The surface that this nanobody covered was made of a short strand, one face of a helix and the loops beside them, on a glutaredoxin family protein from Pseudoxanthomonas. It offered a mixture of nonpolar side chains, charged groups and exposed backbone. All the structures, and every shift in binding, came from computation rather than experiment.

The target had this sequence: MSRTFLILVSILAALGAGHHAWKRIKAHLEASMMDAAIVESSRNSVLVYGRDGCGYTRQMLASLQSRNIPVTYVDLDLPHASSAFHERFDGTGLAGPRGYALPVVEVDGEVSMRPTPDVVAYHFQTRD

The nanobody began as: EVQLVESGGGLVQAGGSLRLSCVASGITISGHEMAWYRQPPGNERDWVATIYRGYIKYADSVKGRFTVSRDNAKNTLYLQMNSLEPEDTATYYCWDNWVQIWGQGTLVTVSS

Predicted structure:
Amino acid sequence: MSRTFLILVSILAALGAGHHAWKRIKAHLEASMMDAAIVESSRNSVLVYGRDGCGYTRQMLASLQSRNIPVTYVDLDLPHASSAFHERFDGTGLAGPRGYALPVVEVDGEVSMRPTPDVVAYHFQTRD
Amino acid sequence: EVQLVESGGGLVQAGGSLRLSCVASGITISGHEMAWYRQPPGNERDWVATIYRGYIKYADSVKGRFTVSRDNAKNTLYLQMNSLEPEDTATYYCWDNWVQIWGQGTLVTVSS
């Protein structure tokens, strides 16, 4: 085998290894940023997991906004957000017989499916 | 299997009292947002009361006469109904809002 062939194969192997390492690092960073955003948001806001096309989601967001309650909205139409949601909540007992009823709402680390806006406001105002 | 089972319904004269029970199995209801609904014969299901920890709200038509409570040790939701009127005749349903399930209902008939 020629010296030139060995050099080219080594370069291609290094590029492939670098690409795979970068993909793993990128996935770790994205997961860490989502976790940090969730922790920061859950201390001082209501987390709303929902979809723009869901009437219950829109009603929740409008009600909380009209009450000046800070909201962090997680759009489950985005594939990464949907994957992270399922990784967090699948197998925890949150889902009902027909799956998740949106919006899923988190206040002070406590999660519920399709709560009423009045109950969410009460929980936020009495959190601690 | 997750279930809510209502009981305590029956025939009662106007002015009387009944206590309904909703026993949960397969889930723990402590801290859940839960509600009572009722469906009068031939009508739509109407909201009666909601409970979430210290938050309690009643429909205007039952305020002052009905009391919702929860016994976490028995995993049971209650509806105490006093001063019953014929218009309170309905099938009463327990609803767990967080897991989105209904009980099968208990019939209350209030005779004049």

Residues were numbered sequentially along each chain, not by an antibody scheme. At the outset, the binder's E33, in CDR1, hydrogen-bonded to target T116. In CDR2, Y52 and Y55 lay against the target helix, while R53 and K57 formed salt bridges with target E110 and D118, respectively. In CDR3, N97 bonded to the backbone of target R114, and Q100 rested on target A101 and M113. Each design was built from, and compared with, the best one so far, the working design.

The first design made two changes in CDR2, Y52F and G54A, and its predicted binding was stronger. Phenylalanine kept the tyrosine's packing against target V119, Y122 and H123 but gave up its hydrogen bond to H123, which suggested that the ring mattered more than the hydroxyl. Alanine, like glycine, only grazed target Y122. The contacts did not explain the gain, and both changes were carried forward.

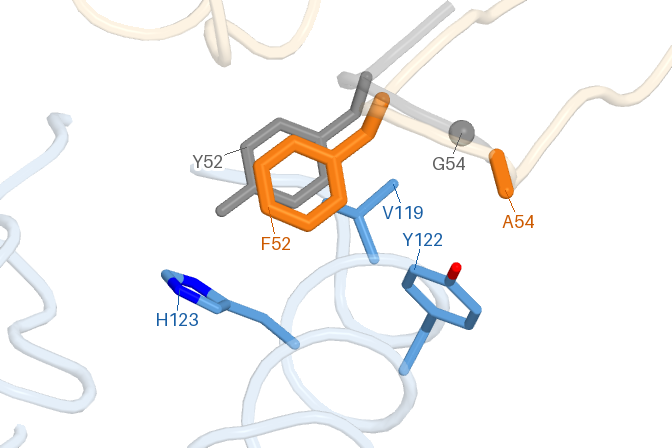
Y52F and G54A beside target V119, Y122 and H123, with old side chains in gray, new ones in orange and target residues in blue. These views use one predicted model apiece and draw its polar contacts as dashes; some don't hold up in repeat predictions, and the text doesn't count them.

With N97Q and V99H in CDR3, predicted affinity rose. Glutamine, one carbon longer than asparagine, preserved the hydrogen bond to the backbone of target R114. Valine had brushed target G96 and M113, and histidine brushed only M113. Neither change could be singled out, and the pair joined the working design.

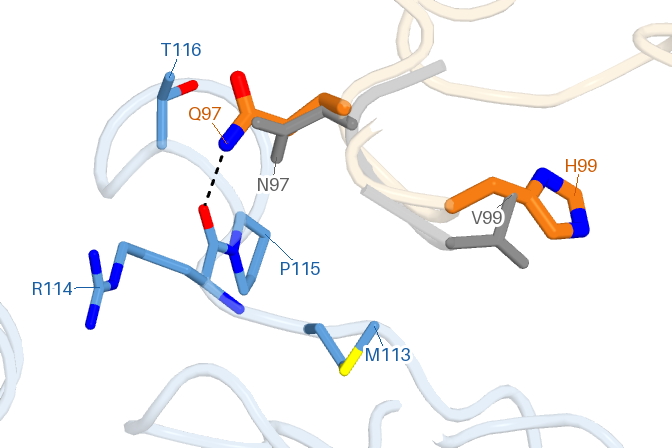
N97Q and V99H near target M113, R114, P115 and T116.

A design carrying F52I and Y55N was predicted to bind far worse. Between them, these two CDR2 rings had covered target D118, V119, Y122 and H123, and without them the binder could not be placed reliably. Smaller side chains probably could not supply the broad surface that suited this helix.

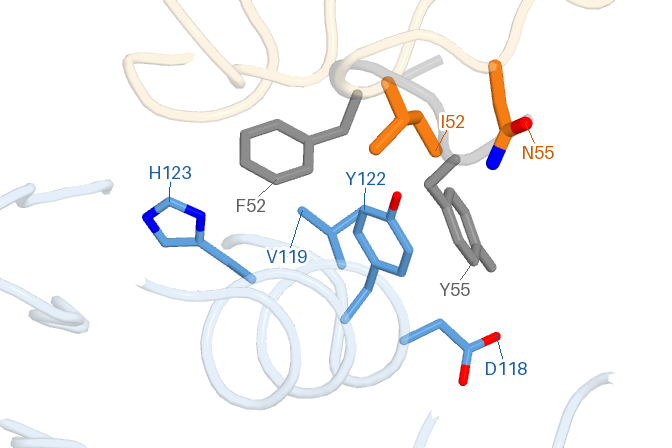
F52I and Y55N beside target D118, V119, Y122 and H123.

Next came T50L and R53F, also in CDR2, and predicted binding was weaker. Leucine packed against target V119, which threonine had hardly reached, but phenylalanine lost the arginine's salt bridge to target E110 and found no lasting partner. The cost could have come from crowding by the leucine or from a nonpolar ring left with nothing to cover.

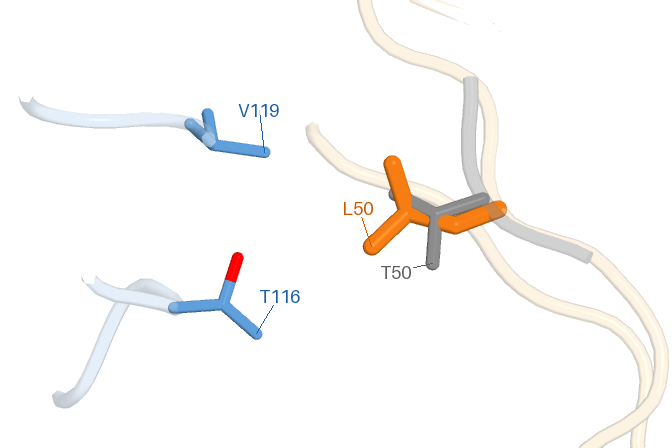
T50L near target T116 and V119.

When E33D was paired with F52L, predicted affinity fell sharply. The binder's E33 had bonded to both the side chain and the backbone of target T116 while lying against T116 and V119, and its F52 had covered the helix. No trustworthy arrangement of the complex emerged. Aspartate kept the charge with less reach, and leucine stayed nonpolar without a flat ring, so either might have spoiled the fit.

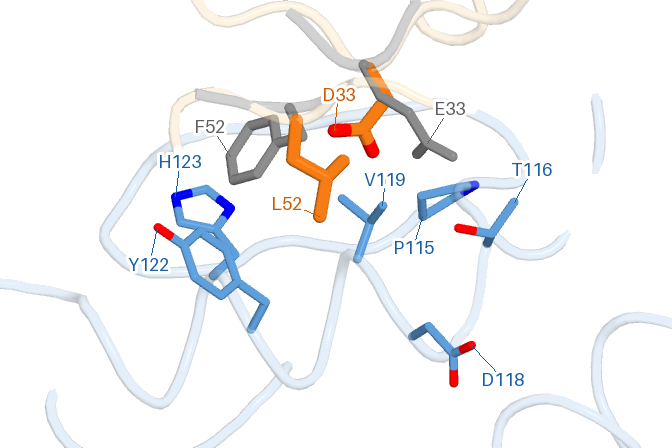
E33D and F52L laid onto the earlier design's pose, near target T116, V119, Y122 and H123.

The single change I101W, in CDR3, gave stronger predicted binding. Isoleucine had made no consistent contact, whereas tryptophan reached target P97, and an aromatic face against a proline ring is a common favorable pairing. Elsewhere, binder Q97 gained packing against target T116, and binder Y55 lost its contact with target D118. The added hold on the loop plausibly contributed to the gain, and the tryptophan stayed.

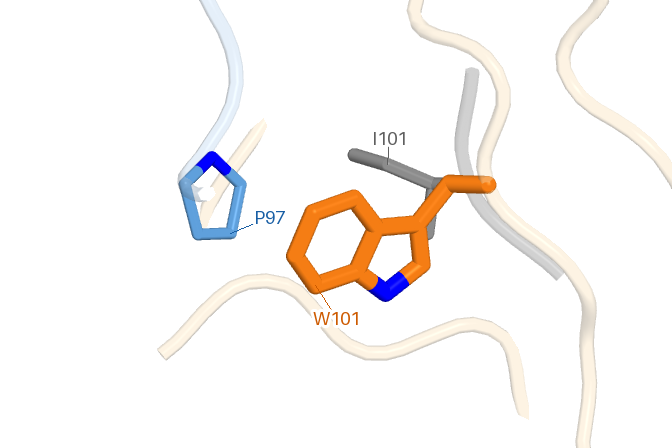
I101W beside target P97.

Combining F52Y with R53G lowered predicted affinity. The restored tyrosine kept the helix packing and hydrogen-bonded to target E110 and H123, while glycine removed the salt bridge to E110, and binder Q100 slipped off target A101. Extra hydrogen bonds thus did not ensure a better prediction, perhaps because polar groups must shed water to form them.

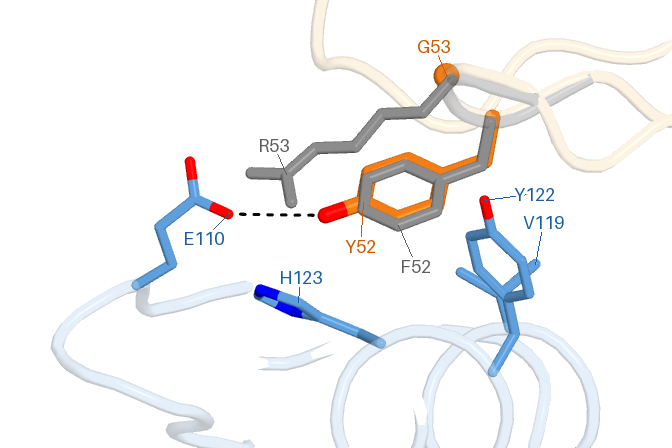
F52Y and R53G near target E110, V119, Y122 and H123.

For E33M with Q97Y, predicted binding was much weaker. The binder's E33 and Q97 had held the same target loop, through hydrogen bonds to T116 and R114, respectively, and the variant had no dependable position on the target. Methionine lacked the glutamate's carboxylate, and tyrosine was probably too bulky to stand in for glutamine.

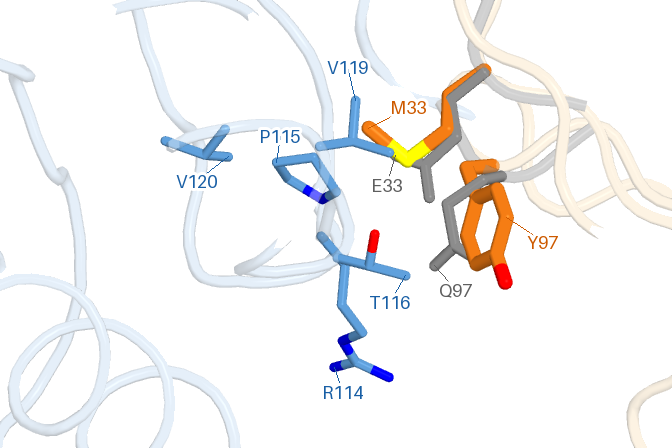
E33M and Q97Y superimposed on the earlier design's pose, near target R114, P115, T116 and V119.

Two neighboring changes in CDR2, R53H and A54I, brought a large fall in predicted affinity. Arginine had paired with target E110, and alanine had sat at the edge of target Y122. A branched isoleucine might have crowded the helix or strained the binder's loop, but the modelled complex was too uncertain to show a cause.

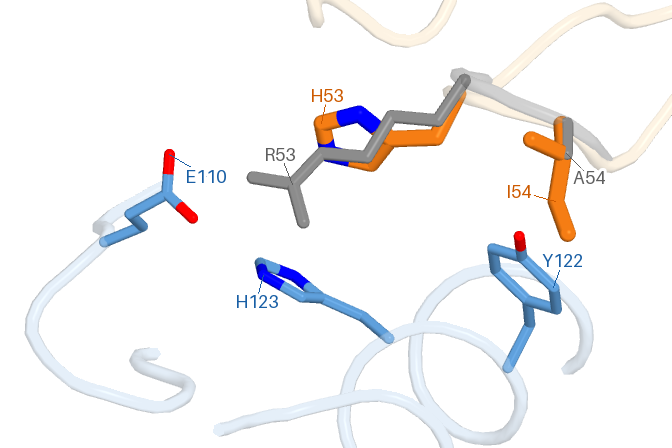
R53H and A54I laid onto the earlier design's pose, beside target E110, Y122 and H123.

The design with W98T and Q100I in CDR3 was predicted to bind much worse. Tryptophan had lain against target S112 and P115 and made a backbone-to-backbone hydrogen bond with M113, whereas threonine merely skimmed M113. Glutamine had touched target A101, M113 and R114, of which isoleucine kept only M113. Binder Q97 also lost its packing against target T116, so CDR3 appeared to have loosened along the strand and adjoining loop.

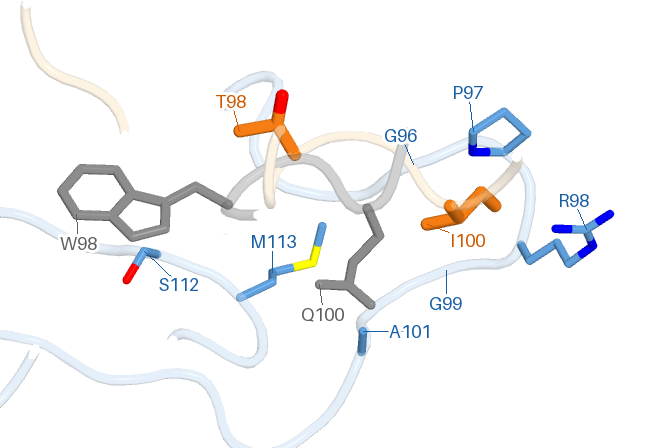
Binder changes W98T and Q100I near target P97, A101, S112 and M113.

On its own, H99M made predicted binding far weaker. Histidine had lightly touched target G93, L94 and M113, and methionine just brushed target P97. The larger effects lay next door: binder W98 gained bonds to the backbone of target G93 and L94 and packing against A95, while binder Q97 lost its hold on target R114, P115 and T116. A residue with little contact of its own seemed able to redirect CDR3 toward a less favorable site.

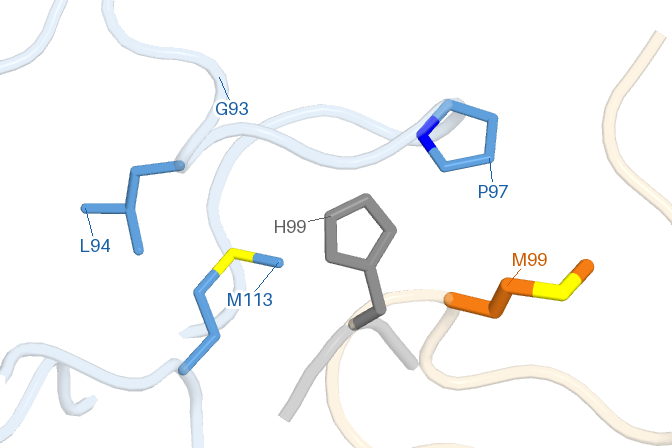
H99M among target G93, L94, P97 and M113.

With R53G and Q97D together, predicted affinity dropped steeply. Arginine had supplied the salt bridge to target E110, and glutamine the bond to the backbone of target R114, but the new contacts could not be determined. Aspartate is short, negatively charged and unable to donate a side-chain hydrogen bond, so it may have been a poor partner for that backbone.

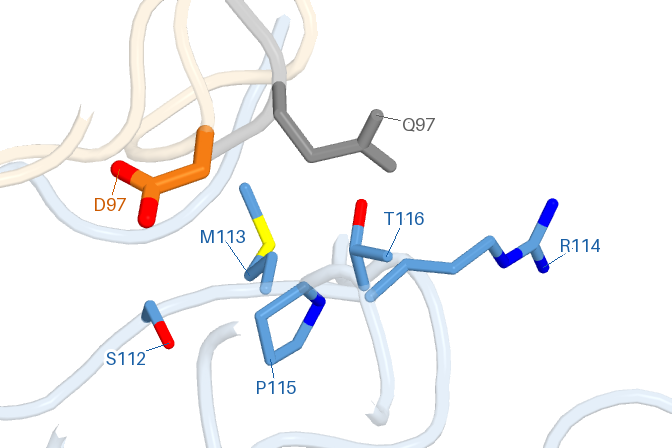
Q97D beside the target stretch from S112 to T116.

Another design changed only E33N, in CDR1, and it was predicted to bind far worse. With a shorter, neutral amide replacing the glutamate that had bonded to target T116 and leaned on V119, no convincing complex was found. This isolated binder position 33 as important, probably for its reach, its charge or both.

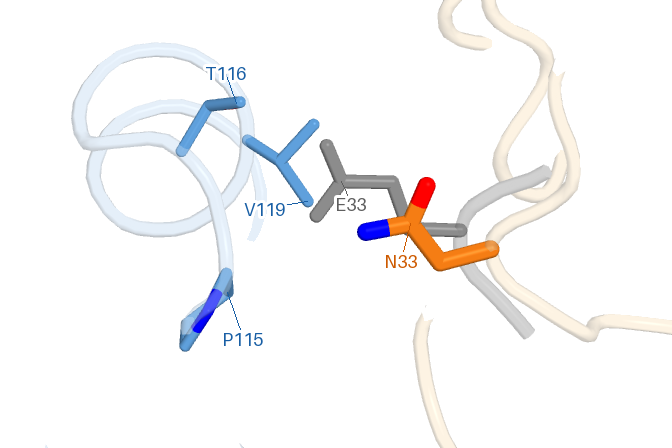
E33N near target P115, T116 and V119.

When R53G was combined with H99R, predicted affinity rose. Glycine gave up the salt bridge to target E110, but the new arginine replaced the histidine's glancing contacts with a hydrogen bond to the backbone of target V111, and binder W98 gained packing against E110. The salt bridge was therefore dispensable in this setting, possibly because CDR3 now engaged more of the strand. Both changes entered the working design.

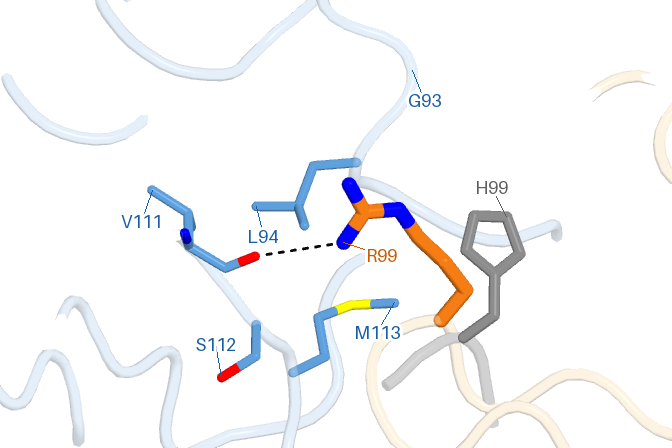
H99R near target G93, L94, V111, S112 and M113.

The lone change Q97F left predicted binding much weaker. Glutamine had bonded to the backbone of target R114 and fitted against P115 and T116, and with phenylalanine the binder's placement became uncertain. Since asparagine and glutamine had both made that bond, the site appeared to suit a slim amide better than a bulky ring.

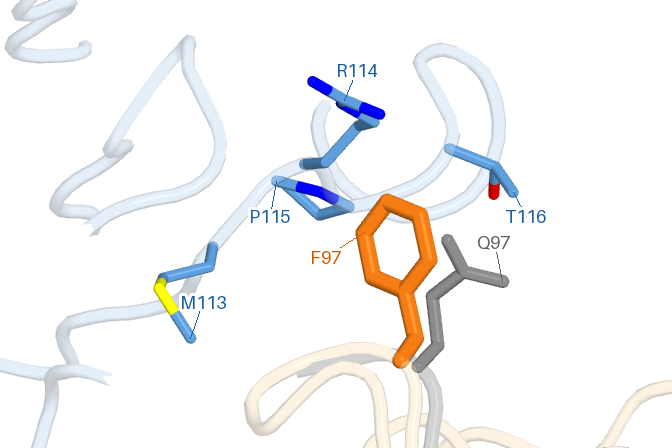
Q97F superimposed on the earlier design's pose, beside target M113, R114, P115 and T116.

A design pairing F52M with W98S was predicted to bind worse. Methionine held on to target V119 and H123 but lost Y122. Serine kept the backbone bond to target M113 and the contact with S112, but not the tryptophan's packing against E110, P115 and H123. Binder Q97 and Q100 also lost some packing, although binder R99 gained a contact with target L94. Reduced coverage by the two smaller side chains was a likely explanation.

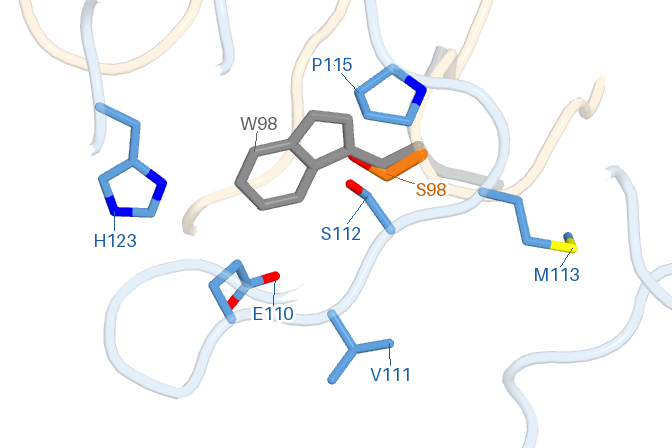
W98S near target E110, S112, M113, P115 and H123.

After A54G and K57D in CDR2, predicted affinity fell a long way. Alanine had only grazed target Y122, and lysine by then had no stable contact, so the old contacts explained little, and the variant could not be positioned with confidence. The lysine had originally paired with target D118, however, and an aspartate there might have repelled it.

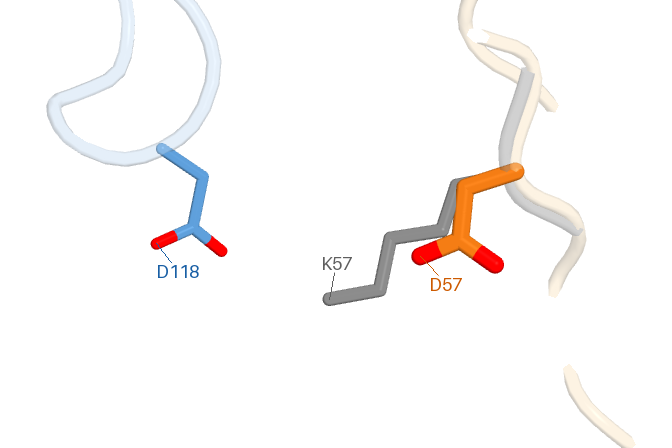
K57D laid onto the earlier design's pose, near target D118.

With E33I and Q97M, predicted binding was far weaker. Nonpolar side chains replaced the groups that had hydrogen-bonded to target T116 and R114, and no reliable binding mode emerged. As with the earlier changes at these positions, this suggested that the target loop needed polar partners.

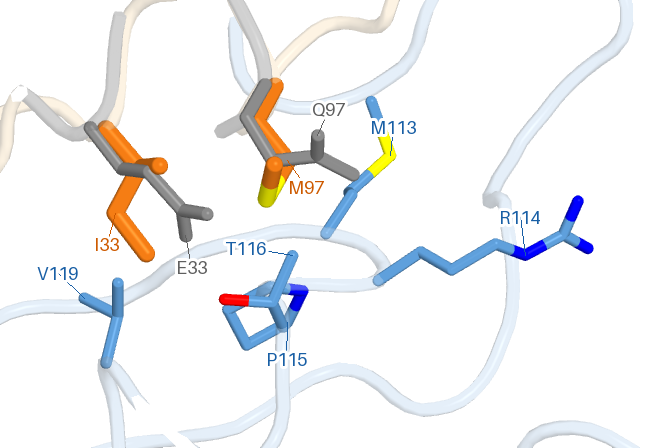
E33I and Q97M superimposed on the earlier design's pose, near target R114, P115, T116 and V119.

The best design overall carried Y52F, R53G, G54A, N97Q, V99R (by way of histidine) and I101W. It was predicted to bind far better than the starting nanobody, and its interface was modelled with confidence.

Its sequence was: EVQLVESGGGLVQAGGSLRLSCVASGITISGHEMAWYRQPPGNERDWVATIFGAYIKYADSVKGRFTVSRDNAKNTLYLQMNSLEPEDTATYYCWDQWRQWWGQGTLVTVSS

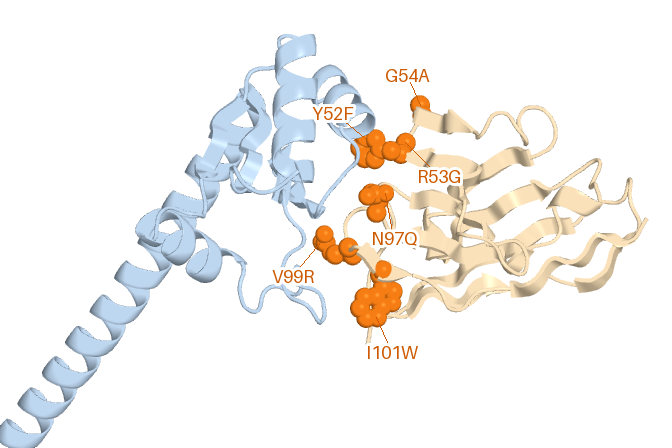
The whole final complex, with the target in pale blue, the binder in pale orange and the side chains that differed from the start as orange spheres.

Taken together, the predictions favored a binder with a polar center and aromatic packing around it. The center called for glutamate at binder position 33, bonding to target T116, and an amide at 97, glutamine in the best design, bonding to the backbone of target R114. Around it, they favored the rings of binder F52 and Y55 on the helix, W98 along the strand and W101 against target P97. Long polar side chains, the binder's R99 and Q100, added bonds to the backbone of target V111 and M113, and with R99 present, binder position 53 needed no salt bridge.

The predictions went against designs that shortened the binder's E33 or made it nonpolar, put a ring, an acid or methionine at 97, or placed methionine at 99. On the less direct evidence of paired changes, they also discouraged shrinking the aromatics at 52, 55 and 98, adding bulk at 50 or 54, and putting a negative charge at 57, near target D118.